# Tuning a minibinder against a fungal stress-response A/B barrel protein

The target is a stress-response A/B barrel domain-containing protein from the leotiomyceta group of fungi. Its binding site combines a helical stretch, carrying both charged side chains and leucines, with neighboring strands rich in hydrophobic residues.

Target sequence: MGGKILRVTMFKIPGKENQLKLAENYKKLSTEALKDGKPYILSLQAGPTIEDSRSNGFTFVAKTEFASLEDMKYYDDEDQVHLSLKKTALQMNIQEIVILYAEPLVTL

Starting binder, 89 residues: SSFPELVAEAARLILGVVYLGTEASYDALMDFLRKNPKNSREILTEVLKAIKKANGVDPEAEDVDENDKTEGAKIARKATMVVYILLTI

Backbone model:
């Protein structure tokens, strides 16, 4: 039983400049996000997609992992570095977002 | 502040972002969210319903009809994207 939460967020961001700016904000998040003074994001990977017609126009993807739903809720609602990322994202002409999160049943 | 008052204030702040889009408008919205972390998801959900209703759009509709070219529908779509960004990223 993992307990871990895998979260994937996909974005339609039409400009490469904004995609790279979002990546820099995820990099800041990866180094600065704390819960009770401690890192709590187990892994973070984010970047522009590689062009492929199967991507359905999504241009950026972020993957985060958390130890629990409680940690993901803190990320959603309370993390101030994440809130700063949201402020920047509001200015990026994002056209669509898809979020999925799951308890992984299969792990290597 | 009561829950309806928080919804009304959040609605004004979101519309400020939609209409103005200035650094001050973004900062005001972020300050509100920072001060109200426990209720932000519930507040934002109700704000979206209120903005849709005020703009002549079905407040219970999941999406705003993209074929509706009225100014109210345009505002509702922009507000929907603001709320969606705040709730999903």

The minibinder met this site mainly through two helices. Helix 2 lay along the target's L83, K87 and L90, while helix 4 and the chain's end reached toward the target's R7, F11 and I97.

Each step mutated the baseline, meaning the best binder up to that point. All structures and outcomes here are computed predictions, untested by experiment.

## Step 1: Y26Q and L86D

Binder Y26 rested against target K87, L90 and Q91, while L86 touched target K86 and made a backbone hydrogen bond to it. This variant was predicted to bind far less tightly than the baseline. The model could not place it reliably, leaving no contacts to interpret. Putting a charge where leucine had packed may have been costly, but either mutation could be responsible.

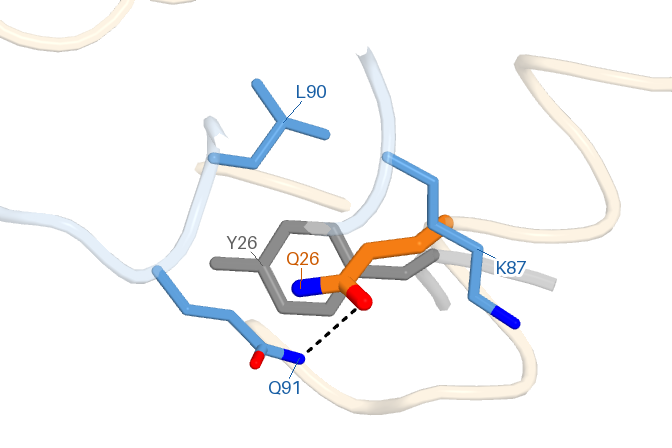
Y26Q beside target K87, L90 and Q91, with the old side chain gray, the new one orange and target residues blue. Only one of the repeated predictions is pictured each time, with dashes for its possible hydrogen bonds; the discussion ignores those that don't recur across predictions.

## Step 2: Y26K and R41H

Y26 changed again, this time with binder R41, which formed salt bridges to target D76 and D77. According to the model, the pair likely diminished binding. K26 kept the tyrosine's neighbors, but H41 made no lasting contact. Histidine is shorter than arginine and mostly neutral, so the lost bridges are a plausible cause.

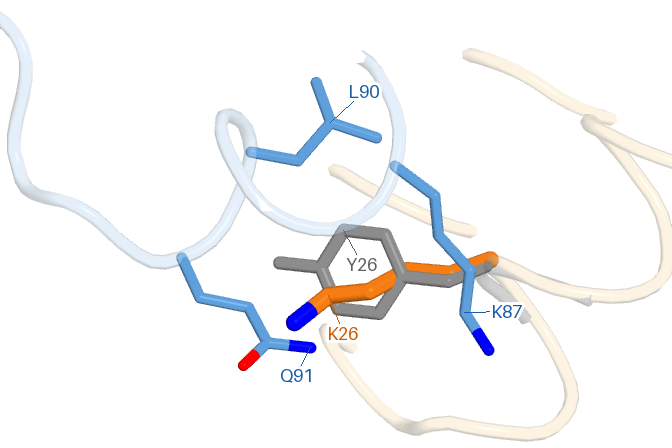
Y26K beside target K87, L90 and Q91.

## Step 3: Y26N

Here only the tyrosine lying across target K87, L90 and Q91 changed. The computed result was a loss in binding relative to the baseline. N26 no longer reached Q91, and binder E23 lost its salt bridge to K87. A short, polar side chain probably covered this stretch of helix less well.

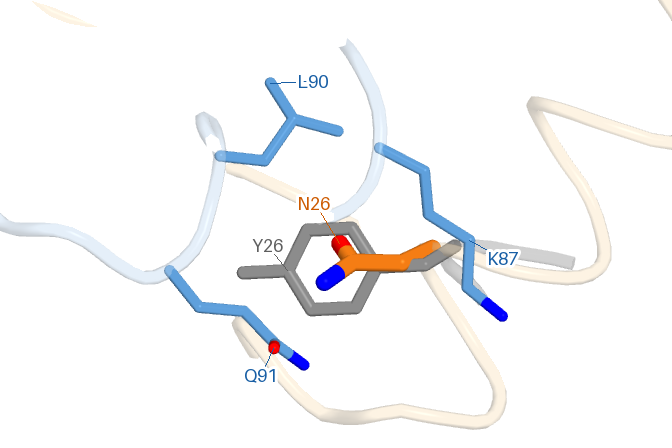
Y26N with target K87, L90 and Q91.

## Step 4: L20G

L20, in the binder's first helix, had no regular contact with the target. Relative to the baseline, L20G made a roughly equivalent binder in the prediction. Glycine made no contact either, suggesting that this position mattered little to the interface. The mutation was not kept.

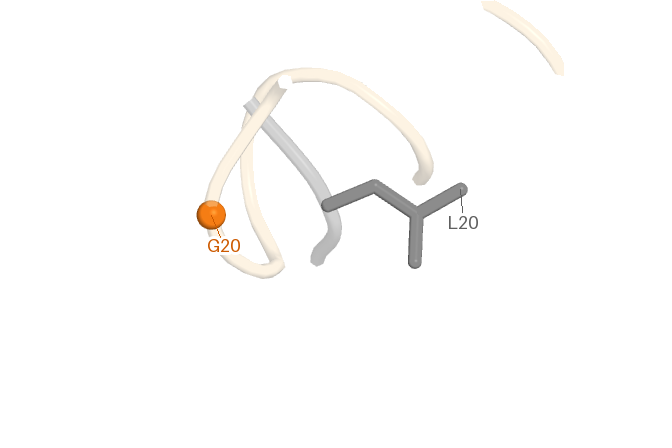
L20G, with no target residue near enough to draw.

## Step 5: E23K and P37N

Binder E23 formed a salt bridge with target K87, and P37, in a loop, leaned on target E78. Carrying both mutations, the binder was expected to attach less firmly. K23 lost the bridge, and N37 only grazed target D77 and Q80. Reversing a charge, loosening the loop or both could explain the loss.

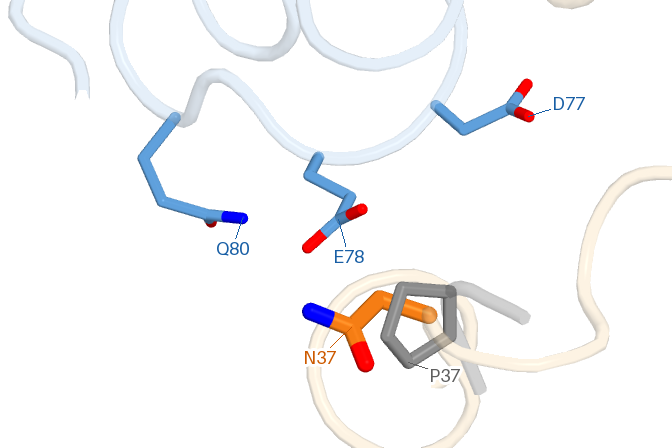
P37N near target D77, E78 and Q80.

## Step 6: E23Q and L86N

These mutations altered the binder's partners for target K87 and K86, respectively. The variant was predicted to bind much less tightly than the baseline, and no dependable bound structure emerged. As in step 1, a polar residue had replaced L86, hinting that this position needed a hydrophobic side chain, though neither step isolated it.

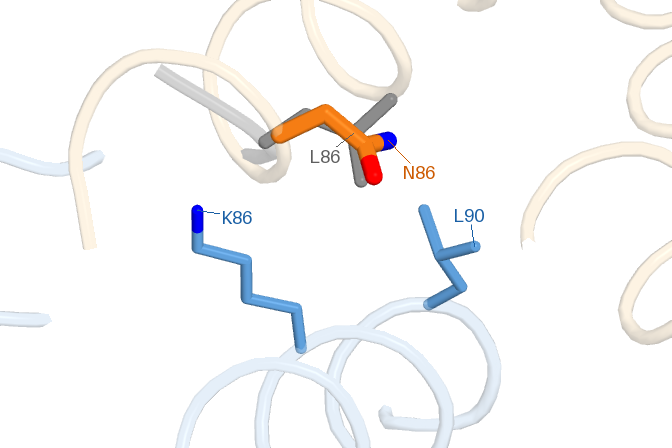
L86N beside target K86 and L90.

## Step 7: L33P and Y84E

Binder L33 sat against target L83, and Y84, in helix 4, against target I97. The model indicated that these mutations likely weakened binding. P33 still touched L83, while E84 found no stable partner. Proline may have strained helix 2, and glutamate may have been unwelcome near the target's acidic E96.

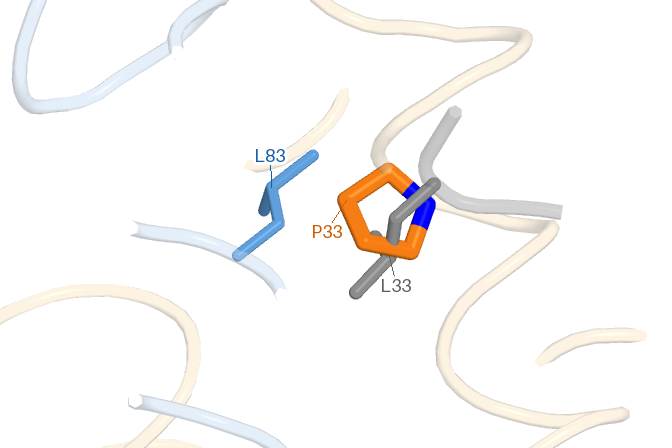
L33P next to target L83.

## Step 8: Y26W and T88V

Binder Y26 covered target K87, L90 and Q91, while T88 touched target I99 and made a backbone hydrogen bond to R7. For modelled binding, the result was a large loss against the baseline. Yet those contacts all survived, and V88 also reached target I97. The contacts do not explain this result.

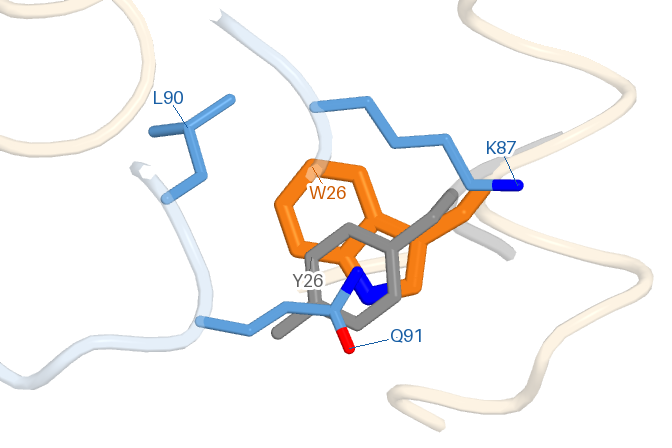
Y26W against target K87, L90 and Q91.

## Step 9: L33D and Y84M

The binder residues resting on target L83 and I97 changed again. Compared with the baseline, this pair made a poorer predicted binder. D33 merely brushed target L83 and K86, M84 hardly reached I97, and binder R41 lost its bridge to target D77. Thinner hydrophobic packing may have outweighed new contacts made by binder R34 and M81.

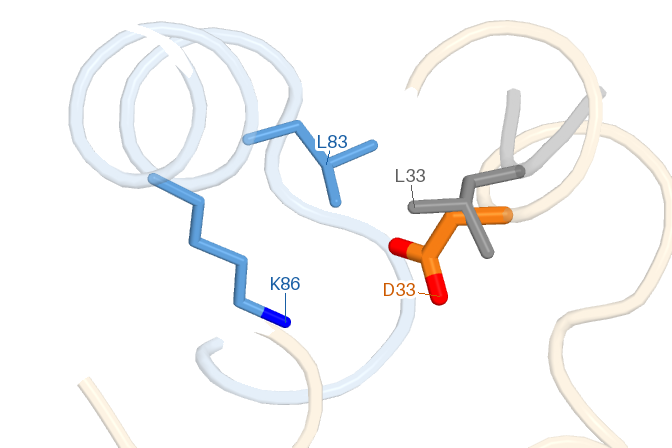
L33D near target L83 and K86.

## Step 10: V47A and T88R

Binder V47, in helix 3, had no consistent target contact, while T88 met target I99 and bonded through the backbone to R7. With these mutations, the binder was expected to attach more firmly, and it became the baseline.

R88 lay against target I97, and binder Y84, I85 and I89 gained contacts with target E96, A89 and K86, respectively. Arginine's long hydrocarbon stem may have helped seat helix 4, although an indirect contribution from V47A cannot be excluded.

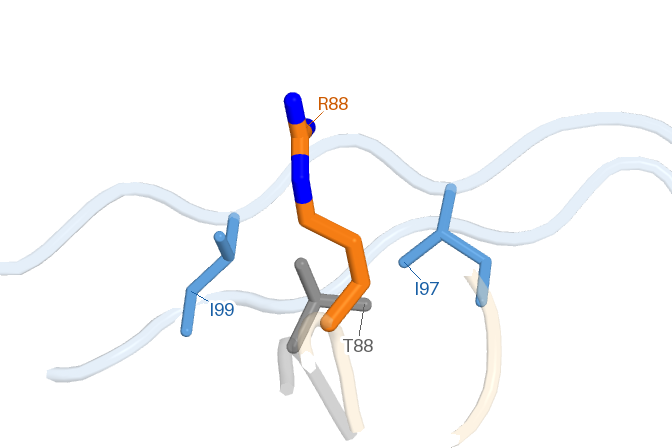
T88R beside target I97 and I99.

## Step 11: E23K and M81S

Binder E23 paired with target K87, while M81 lightly touched target I94 and Q95. This variant was predicted to bind far less tightly than the new baseline. K23 put a positive charge close to K87, and S81 lost touch with the target. Both variants containing E23K fared badly, consistent with a preference for an acid here, but each carried a second mutation.

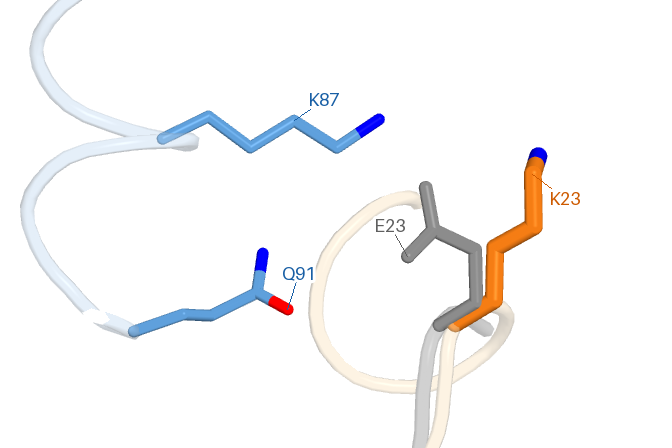
E23K near target K87 and Q91.

## Step 12: I89V

The binder's terminal residue, I89, nestled against target F11, K86 and I97, with backbone hydrogen bonds to R7 and H82. By the model's account, I89V likely enhanced binding, and it was carried forward. Valine kept both bonds and settled against target K86 and A89. Being one carbon smaller may have let it fit more comfortably between helix and strands.

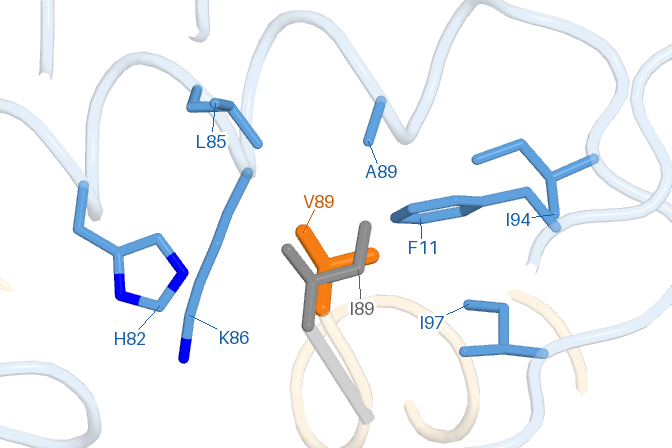
I89V among target residues including F11, H82, K86, A89 and I97.

## Step 13: L33V and Y84K

Binder L33 touched target L83, while Y84 lay over target E96 and I97 and hydrogen bonded to the latter's backbone. The predicted result was a gain in binding over the baseline, so both mutations were kept.

K84 formed a salt bridge with target E96, and binder M81 and I85 gained packing nearby, whereas V33 only skimmed L83. The new charge pair is the likeliest explanation and fits the poorer results with glutamate and methionine, though position 33 changed each time too.

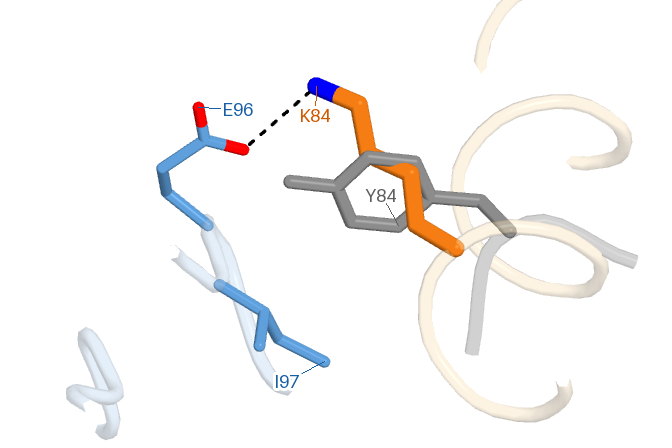
Y84K beside target E96 and I97.

## Step 14: P37E and R88I

Binder P37 now just grazed target D77 and E78, while R88 lay on target I97 and I99 and hydrogen bonded to the I97 backbone. Relative to the baseline, the pair gave a poorer binder in the model. I88 kept the packing but traded that bond for a backbone one to target R7, and E37 sat close to the like-charged E78. Either change could have hurt.

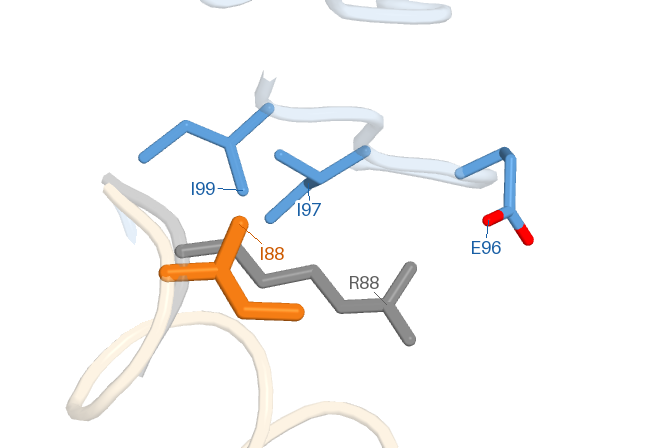
R88I near target E96, I97 and I99.

## Step 15: I85F

Binder I85 sat in a hydrophobic patch formed by target A89, L90, I94 and I97. Carrying I85F, the binder was expected to attach far less firmly. The ring lay along target I94 through I97 and left A89 and L90, while binder M81 and V82 lost their packing. Phenylalanine was probably too bulky to fit without displacing its neighbors.

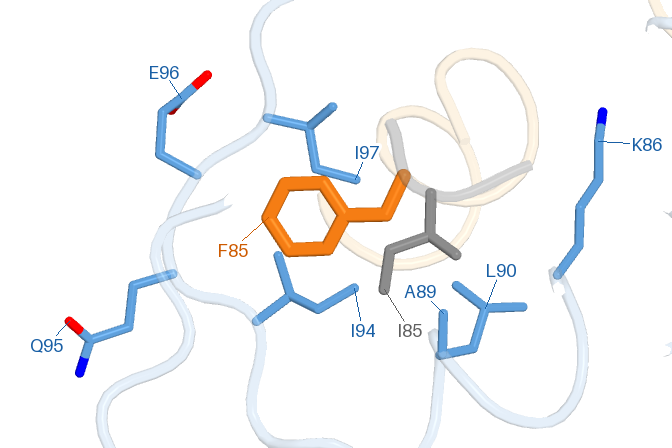
I85F among target residues including A89, L90, I94 and I97.

## Step 16: Y26R and A50R

Binder Y26 still spanned target K87, L90 and Q91, while A50, in helix 3, had no persistent target contact. The variant was predicted to bind about as tightly as the baseline, which stayed in place. R26 kept the tyrosine's partners, and R50 found none. Arginine's length may have substituted for the ring, although the lysine and tryptophan variants suggest that reach alone was no guarantee.

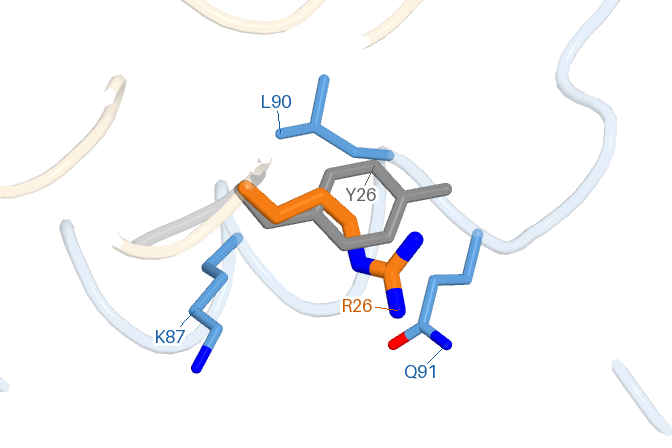
Y26R alongside target K87, L90 and Q91.

## Step 17: V89Y

In this baseline, binder V89 touched target F11 and K86 and held its backbone bonds to R7 and H82. The computed outcome was a loss in binding. Tyrosine reached further, to the target's L22, Y26 and L85, and hydrogen bonded to target N25. However, binder M30 lost contact with target L83, and binder I85 with I97, suggesting that accommodating the ring disturbed packing elsewhere.

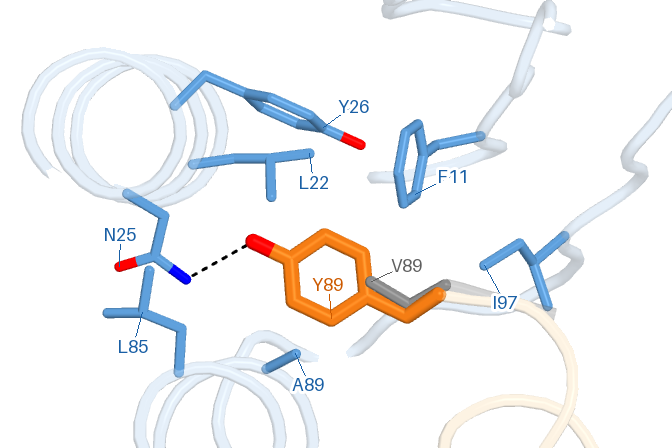
V89Y among target residues including F11, L22, N25, Y26 and L85.

## What this target wants from a binder

The best design came from step 13 and carried L33V, V47A, Y84K, T88R and I89V. It was predicted to bind far better than the starting binder, with a confidently modelled interface.

Final sequence: SSFPELVAEAARLILGVVYLGTEASYDALMDFVRKNPKNSREILTEALKAIKKANGVDPEAEDVDENDKTEGAKIARKATMVVKILLRV

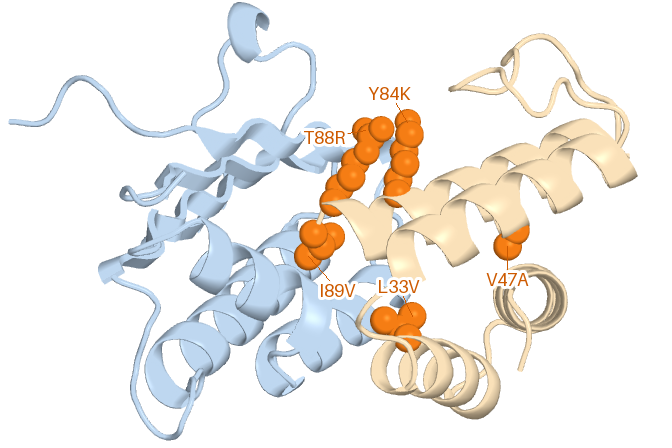
The final complex, with the target pale blue, the binder pale orange and side chains that differ from the start as orange spheres.

On binder helix 2, the predictions favored acidic E23 and D27 around target K87, with M30 packed alongside and Y26 extending to target L90 and Q91. Arginine appeared tolerable at position 26, while asparagine fell short.

On helix 4 and the terminus, they favored hydrophobic M81, V82, I85 and L86, plus a compact valine at 89 whose backbone bonded to target R7 and H82. The best design also placed lysine at 84 opposite target E96 and arginine at 88 across target I97 and I99, though each arrived with another mutation.

The predictions argued against large aromatic rings at binder positions 85 and 89, even when they added contacts. With less certainty, because the mutations came in pairs, they also disfavored polar residues at 86, lysine at 23, proline or aspartate at 33, and acids facing target E78 or E96.